Biochemist: How does the starting nanobody sit on its target, N-acetylgalactosamine-specific phosphotransferase enzyme IIB component 2? Numbering runs sequentially along each chain.

Target: MPNIVLSRIDERLIHGQVGVQWVGFAGANLVLVANDEVAEDPVQQNLMEMVLAEGIAVRFWTLQKVIDNIHRAADRQKILLVCKTPADFLTLVKGGVPVNRINVGNMHYANGKQQIAKTVSVDAGDIAAFNDLKTAGVECFVQGVPTEPAVDLFKLL

Starting binder: QVQLQESGGGLVQPGGSLRLSCAASGFTISSYIMSWVRQAPGEGREWVSDIDDILELTFYADSVKGRFTIARDNVKNTLYLLMDSLKSDDTAVYYCARRGAGVSSPNLDYFDHWGQGTQVTVSS

In silico complex, binder last:
Amino acid sequence: MPNIVLSRIDERLIHGQVGVQWVGFAGANLVLVANDEVAEDPVQQNLMEMVLAEGIAVRFWTLQKVIDNIHRAADRQKILLVCKTPADFLTLVKGGVPVNRINVGNMHYANGKQQIAKTVSVDAGDIAAFNDLKTAGVECFVQGVPTEPAVDLFKLL
Amino acid sequence: QVQLQESGGGLVQPGGSLRLSCAASGFTISSYIMSWVRQAPGEGREWVSDIDDILELTFYADSVKGRFTIARDNVKNTLYLLMDSLKSDDTAVYYCARRGAGVSSPNLDYFDHWGQGTQVTVSS
């Protein structure tokens, strides 16, 4: 069973010191970005890799590549798993990726979305994906940085 | 200076086996995703296999799964492709290639160093 030490939704995937703080807090030595667009974009990959501290490996895989291969990961690899959206995590969970708990870190406001927390805005599709994650037994919590209290996402919906 | 030198190609009968080698210099192969890529006559380059030593994982194109094995010897700084059950469709020039630092993409435009290639010909 892969060692996923943290699963996080962040629309920027790996961005700034906030992303780096979560790597350190979780004790991760591998950041696995699951995103079909970024998996084929070496420029974005290179930029995100530059944010990470020395000694932290990063890989950018399609959702299907994660589903197919994450169980092959070595025990010593402490994985921070990152997706842009709750729908992407739902795809991974339905594919058998063992995600128990998701940090909802950043979901940007856009026209047609409702802000439910300082850094989290959702639309009807996001809410449906979160509800399906809940039905699958996945806990979702809002916490922007590790030093803040965690809040059950479903109390904010 | 980064250099990659393939060897071990040749003429082989269908069903036969070959071992390709890629001697690397100027960098440590275990720090990069290393790949084999092939080019059949008149065709574009086709990704064959990756080895990601940091993740301890290997990956293969569907056309070669179960028949080819990518391996490395980190002491000799050498990449290998063990090719079994060869078919006429495997006839190609085989290249050893290094994926750019921080790049996970299989897009060949972002492989930053290539060897000169070694010819594999599968013919009865």
């Amino acid at each position: 069973m892969p060692n996923i030490v943290l699963s996080r939704i962040d629309e920027r995937l790996i961005h700034g010191q906030v992303g780096v703080q979560w790597v350190g807090f979780a004790g991760a030595n591998l950041v696995l970005v699951a995103n079909d667009e970024v998996a084929e974009d070496p420029v974005q990959q290179n930029l995100m890799e530059m944010v990470l501290a020395e000694g932290i490996a990063v890989r950018f895989w399609t959702l299907q590549k994660v589903i197919d291969n994450i169980h092959r990961a070595a025990d010593r690899q402490k994985i921070l798993l990152v997706c842009k959206t709750p729908a992407d995590f739902l795809t991974l969970v339905k594919g058998g990726v063992p995600v128990n708990r998701i940090n909802v870190g950043n979901m940007h406001y856009a026209n047609g979305k409702q802000q439910i927390a300082k850094t989290v805005s959702v639309d009807a599709g996001d809410i449906a994906a979160f509800n399906d994650l809940k039905t699958a037994g996945v806990e979702c919590f809002v916490q922007g940085v590790p030093t803040e209290p965690a809040v059950d996402l479903f109390k904010l919906l | 200076q980064v250099q990659l030198q393939e060897s071990g190609g040749g003429l082989v009968q269908p069903g036969g086996s070959l071992r390709l080698s890629c001697a690397a210099s100027g960098f440590t192969i275990s720090s990069y995703i290393m790949s084999w890529v092939r080019q059949a006559p008149g065709e574009g380059r086709e990704w064959v296999s990756d080895i990601d030593d940091i993740l301890e994982l290997t990956f293969y194109a569907d056309s070669v799964k179960g028949r080819f094995t990518i391996a490395r010897d980190n002491v000799k700084n050498t990449l290998y492709l063990l090719m079994d059950s060869l078919k006429s469709d495997d006839t190609a020039v085989y290249y050893c290639a290094r994926r750019g630092a921080g790049v996970s993409s299989p897009n060949l435009d972002y492989f930053d160093h290539w060897g000169q290639g070694t010819q594999v010909t599968v013919s009865s």

Structural biologist: All structures and outcomes here come from computed predictions, not measurements. In the binder's CDR2, Asp52 and Glu56 form salt bridges with target Arg59 and Arg76, respectively, while binder Leu55 and Phe59 lie against target Trp61. CDR3 reaches target Pro42, Gln45 and Phe60.

Biochemist: In the first round, what does L57M do to affinity?

Structural biologist: It raises predicted affinity and becomes the baseline. Binder Leu57 touches target Arg72, whereas methionine also reaches Trp61 and Ala73. Its longer, flexible chain probably fits this surface better. Binder Glu56 also settles against target Arg76.

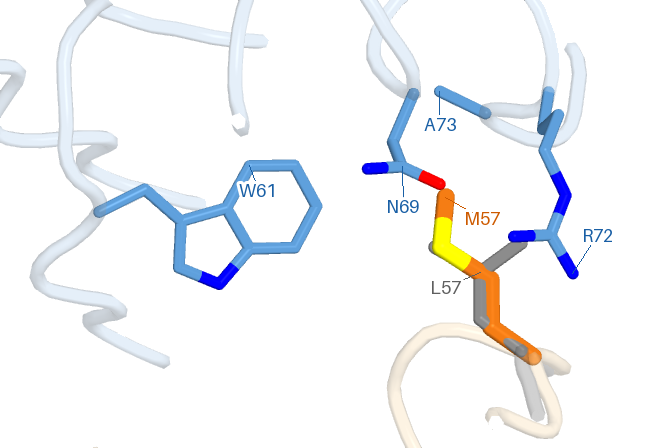
L57M, with the old side chain gray, the new one orange, and target Trp61, Asn69, Arg72 and Ala73 blue. In every panel, a dashed line is a polar contact in that particular model; a bond that most other predictions lack is treated as absent in the text.

Biochemist: Would L55I tighten or loosen the grip?

Structural biologist: Loosen it, by prediction, so leucine stays. Both side chains contact target Leu30, Arg59 and Trp61, but packing is lost between binder Ile33 and target Arg59, and between binder Glu56 and target Arg76. Branching nearer the backbone may nudge those neighbours.

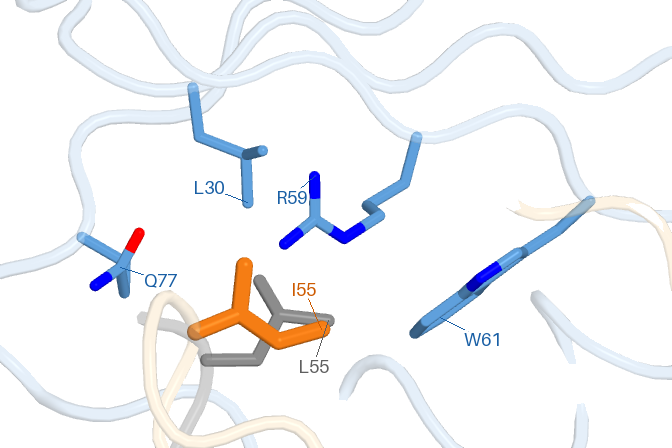
L55I beside target Leu30, Arg59 and Trp61.

Biochemist: Does binding rise after S104Y?

Structural biologist: No, predicted binding falls sharply. Binder Ser104 hydrogen-bonds to target Gln45 through its backbone and to the target Phe60 backbone through its hydroxyl. The variant cannot be placed reliably, so crowding by the ring is only a guess.

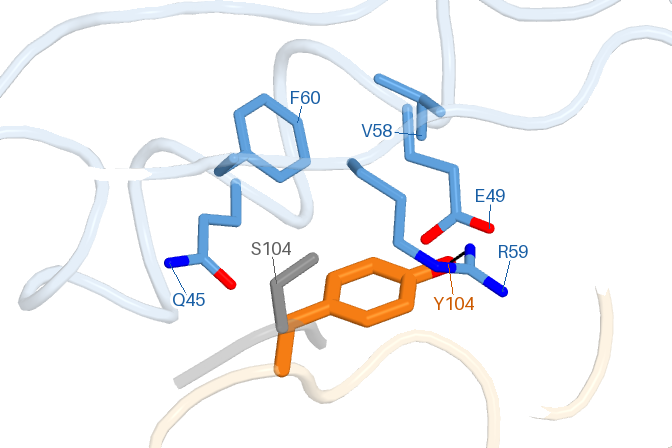
S104Y near target Gln45, Arg59 and Phe60.

Biochemist: Does D53Q/A101S bind more tightly than the baseline?

Structural biologist: Yes, it is predicted to, and both mutations carry forward. Binder Asp53 has no steady contact, and glutamine only grazes target Arg76. Binder residue 101 brushes target Asn46 either way. These contacts don't explain the gain, and neither mutation can take sole credit.

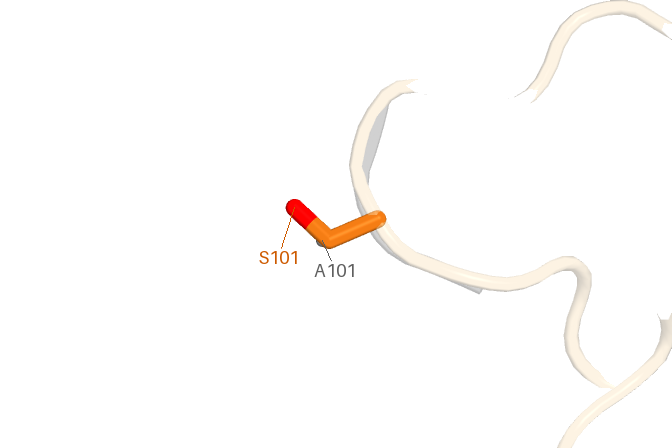
A101S, with no target residue close enough to draw.

Biochemist: Is binding increased, decreased or unchanged with S104L?

Structural biologist: Decreased, in the model. Leucine gives up serine's hydrogen bonds and its packing against target Arg59 and Phe60, touching target Asn46 instead. A nonpolar contact seems a poor substitute, and serine stays.

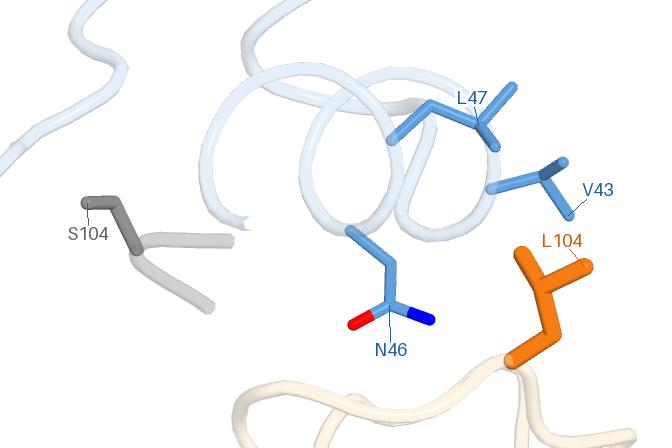
S104L near target Val43, Asn46 and Leu47, with the old binder laid onto the new pose.

Biochemist: What does S105T do to affinity?

Structural biologist: Nothing meaningful; predicted affinity holds steady, so the baseline stands. Binder Ser105 skims target Ala39, Glu40 and Gln45, while threonine rests on target Pro42. The binder's Gly102 backbone also gains a hydrogen bond to target Glu49, without evident net benefit.

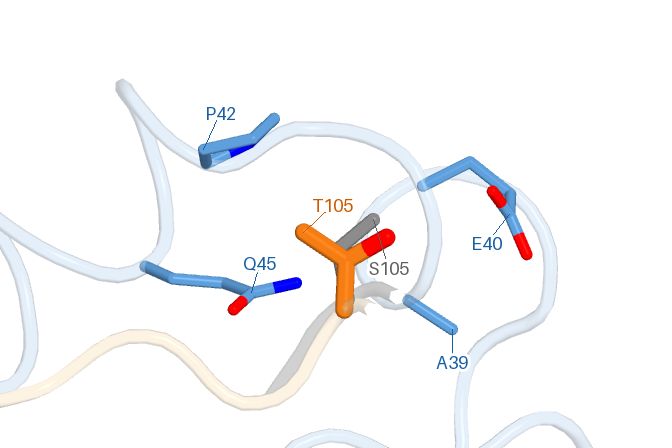
S105T beside target Ala39, Glu40, Pro42 and Gln45.

Biochemist: Would M57K/Y110F tighten or loosen the grip?

Structural biologist: Loosen it greatly, the prediction says. In the baseline, binder Met57 meets target Trp61, Arg72 and Ala73, and binder Tyr110 meets target Pro42. The variant has no dependable pose. Lysine might be repelled by Arg72, but this round cannot separate the mutations.

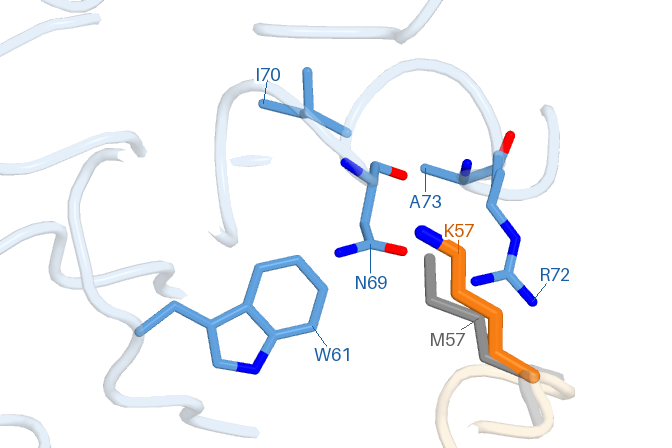
M57K laid onto the earlier pose, near target Trp61, Arg72 and Ala73.

Biochemist: Does binding rise after D52Y?

Structural biologist: No, computed binding drops steeply, and the variant's placement is uncertain. Binder Asp52 pairs with the positive charge of target Arg59. A bulky, neutral tyrosine cannot make that salt bridge, which probably accounts for the loss.

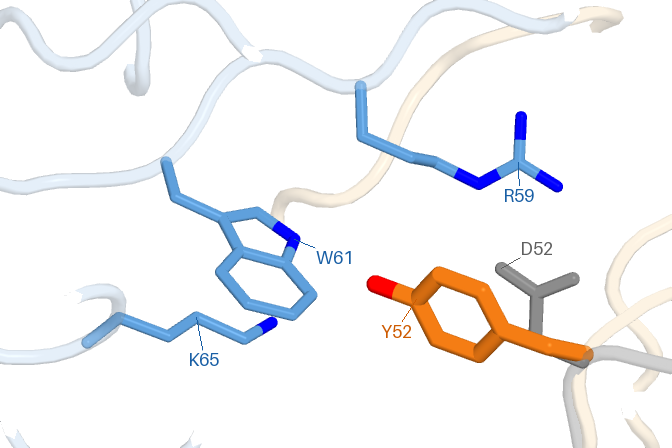
D52Y laid onto the earlier pose, near target Arg59, Trp61 and Lys65.

Biochemist: Does F59E bind more tightly than the baseline?

Structural biologist: No, predicted binding is far weaker. Binder Phe59 lies against target Trp61, Lys65 and Asn69, and glutamate trades that for a salt bridge to Lys65. Neighbouring CDR2 contacts shift, and binder Ser104 loses its bond to target Gln45. The charge pair apparently cannot replace the ring's packing.

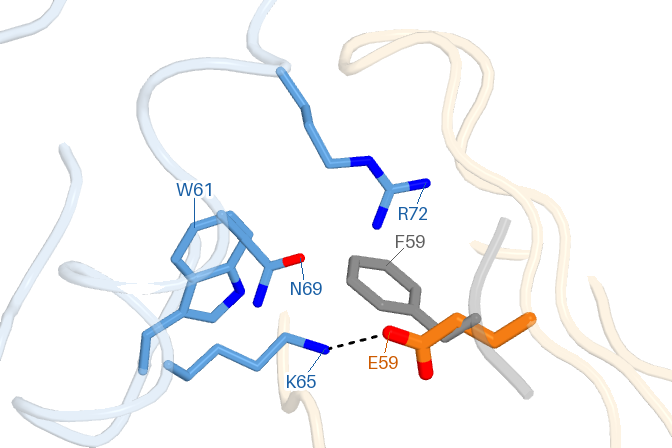
F59E beside target Trp61, Lys65 and Asn69.

Biochemist: How would you classify the effect of F59Y/S104N on binding?

Structural biologist: As a large predicted decrease. It alters both binder Phe59, against target Trp61, and binder Ser104, bonded to target Gln45 and Phe60. With two mutations and no trustworthy pose, the cause remains open.

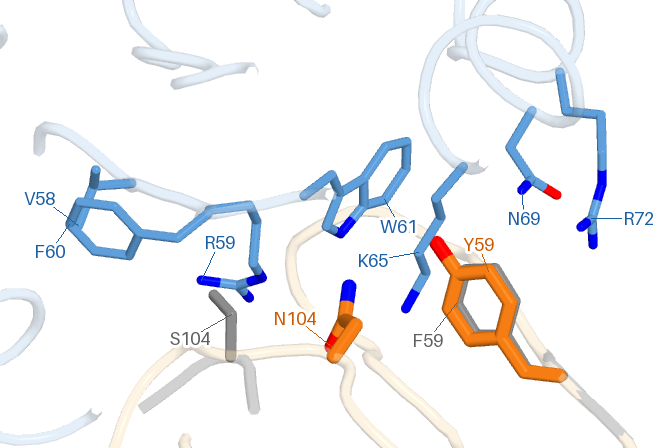
F59Y/S104N laid onto the earlier pose, near target Phe60, Trp61, Lys65 and Asn69.

Biochemist: What does S104A do to affinity?

Structural biologist: It lowers predicted affinity greatly. Serine's contacts with target Gln45, Arg59 and Phe60 give way to a backbone hydrogen bond with target Lys65. Since even alanine fares badly, bulk alone cannot explain this position, and the hydroxyl probably matters.

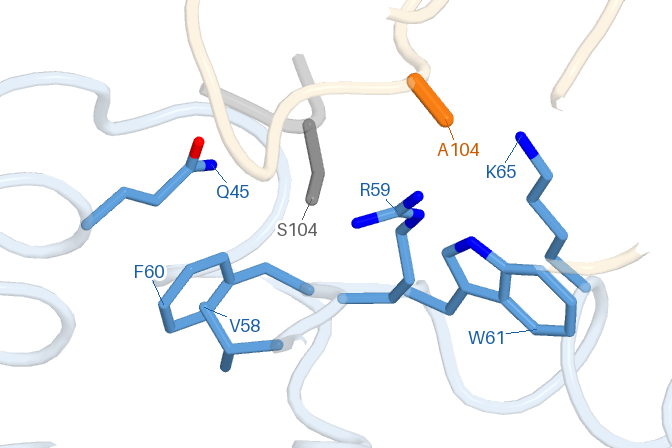
S104A near target Gln45, Phe60 and Lys65.

Biochemist: Would V103G tighten or loosen the grip?

Structural biologist: Tighten it, in the model, giving a new baseline. Valine's contact with target Pro42 is replaced by a backbone hydrogen bond to target Gln45, which binder Ser101 now bonds as well. The binder's Gly102 backbone bonds to target Glu49 and the target Phe60 backbone, while binder Ser104 leaves target Gln45 and Phe60 for Lys65. Glycine's flexibility plausibly lets the loop reseat.

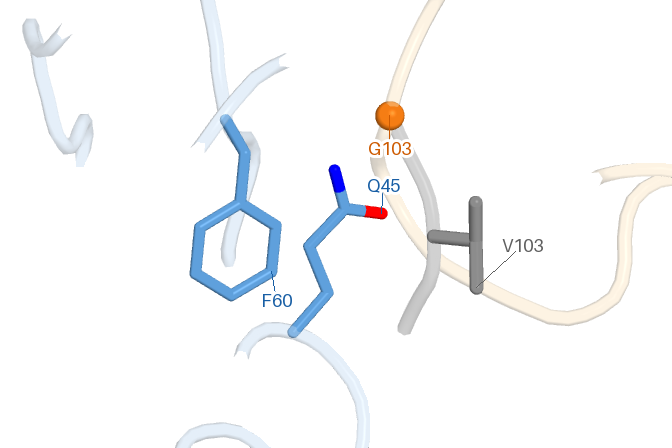
V103G near target Gln45 and Phe60, with the old binder laid onto the new pose.

Biochemist: Does binding rise after S104E?

Structural biologist: No, it is predicted to fall, so serine stays. Binder Ser104 touches and hydrogen-bonds target Lys65. Glutamate makes a salt bridge there, contacts target Ala39 and Thr62, and bonds backbone to backbone with Ala39. These richer contacts don't explain the decline.

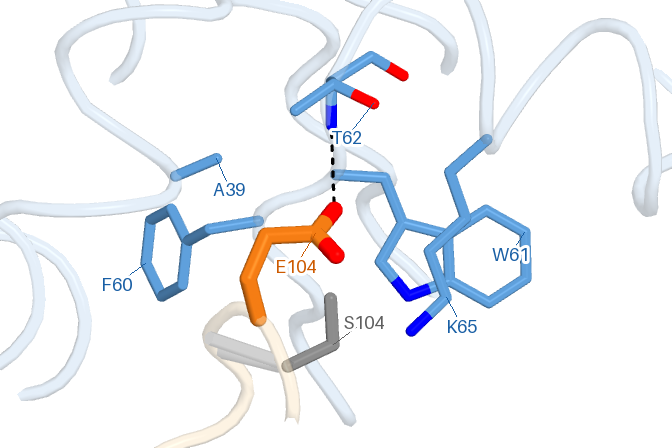
S104E beside target Ala39, Thr62 and Lys65.

Biochemist: Does I54S/F59V bind more tightly than the baseline?

Structural biologist: No, modelled binding is much weaker, with no reliable pose. Binder Ile54 bonds to target Gln77 through its backbone, which serine could in principle preserve. Valine may be too small to cover target Trp61, Lys65 and Asn69 as binder Phe59 does, but neither mutation is isolated.

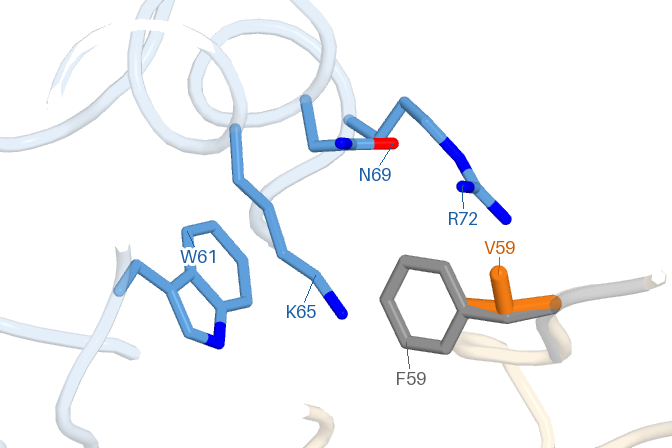
F59V laid onto the earlier pose, near target Trp61, Lys65 and Asn69.

Biochemist: Is binding increased, decreased or unchanged with Y110F alone?

Structural biologist: Increased, by prediction, and it joins the baseline. Binder Tyr110 hydrogen-bonds to target Glu40 and touches Glu40 and Pro42. Phenylalanine loses those bonds but extends its packing to target Asp41 and Gln45, apparently a good trade. That points to M57K as the problem in the earlier pair, though the baseline has since changed.

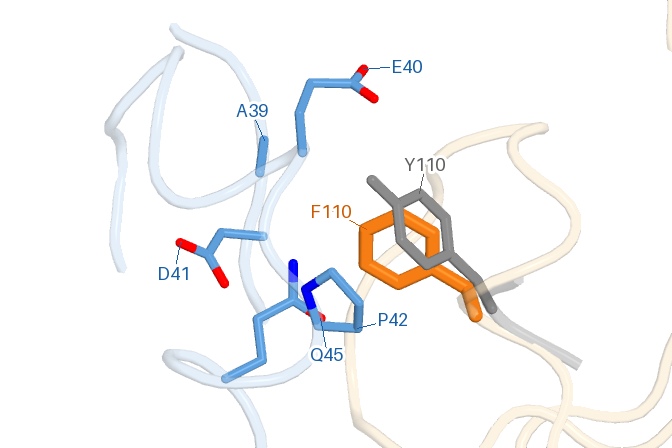
Y110F beside target Glu40, Asp41, Pro42 and Gln45.

Biochemist: What does G103F do to affinity?

Structural biologist: It lowers predicted affinity sharply. The ring contacts target Pro42, Gln45 and Asn46, but binder residues 101 and 103 lose their bonds to Gln45. Binder Gly102 loses its bond to target Phe60, and binder Ser104 swings from target Lys65 back to Phe60. As with valine, a side chain here seems to prevent the arrangement glycine allows.

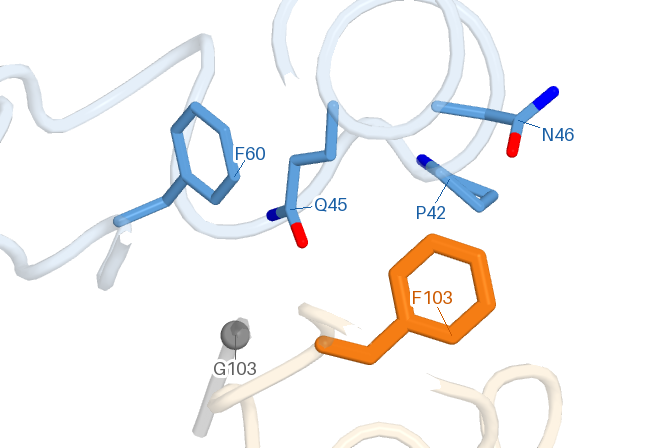
G103F beside target Pro42, Gln45, Asn46 and Phe60.

Biochemist: Which design comes out best overall?

Structural biologist: D53Q/L57M/A101S/V103G/Y110F, which is predicted to bind far better than the start and has a confidently modelled interface.

Its sequence: QVQLQESGGGLVQPGGSLRLSCAASGFTISSYIMSWVRQAPGEGREWVSDIDQILEMTFYADSVKGRFTIARDNVKNTLYLLMDSLKSDDTAVYYCARRGSGGSSPNLDFFDHWGQGTQVTVSS

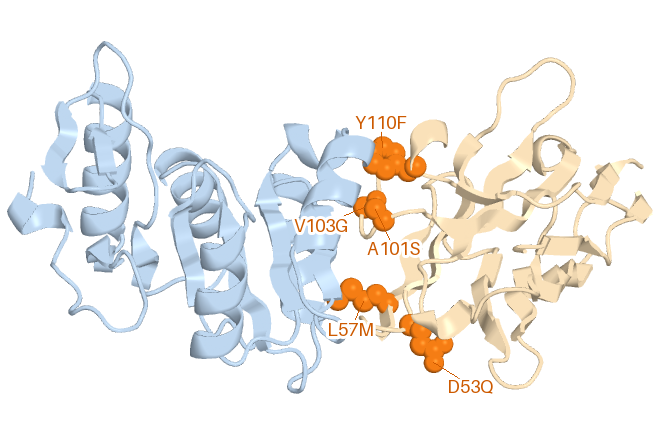
The final complex, with the target pale blue, the binder pale orange and side chains that differ from the start as orange spheres.

Biochemist: So what does this target want from a binder?

Structural biologist: In CDR2, the predictions favor acidic Asp52 and Glu56 facing target Arg59 and Arg76, although Glu56 is never varied. They also favor hydrophobic binder residues around target Trp61: leucine at 55, methionine at 57 and phenylalanine at 59.

In CDR3, they favor glycine at 103, apparently so the loop's backbone can bond to target Gln45, Glu49 and Phe60. They also prefer small, polar serine at binder position 104, and phenylalanine at 110 against the target's Pro42 patch. Binder Gln53 and Ser101 are supported only as a pair, and binder position 105 accepts serine or threonine.

They argue against isoleucine at binder position 55, bulk at 103, replacing Ser104, removing the acid at 52 or the ring at 59, and probably a positive charge at 57. Adding a salt bridge to target Lys65 does not improve predicted binding from either position tried.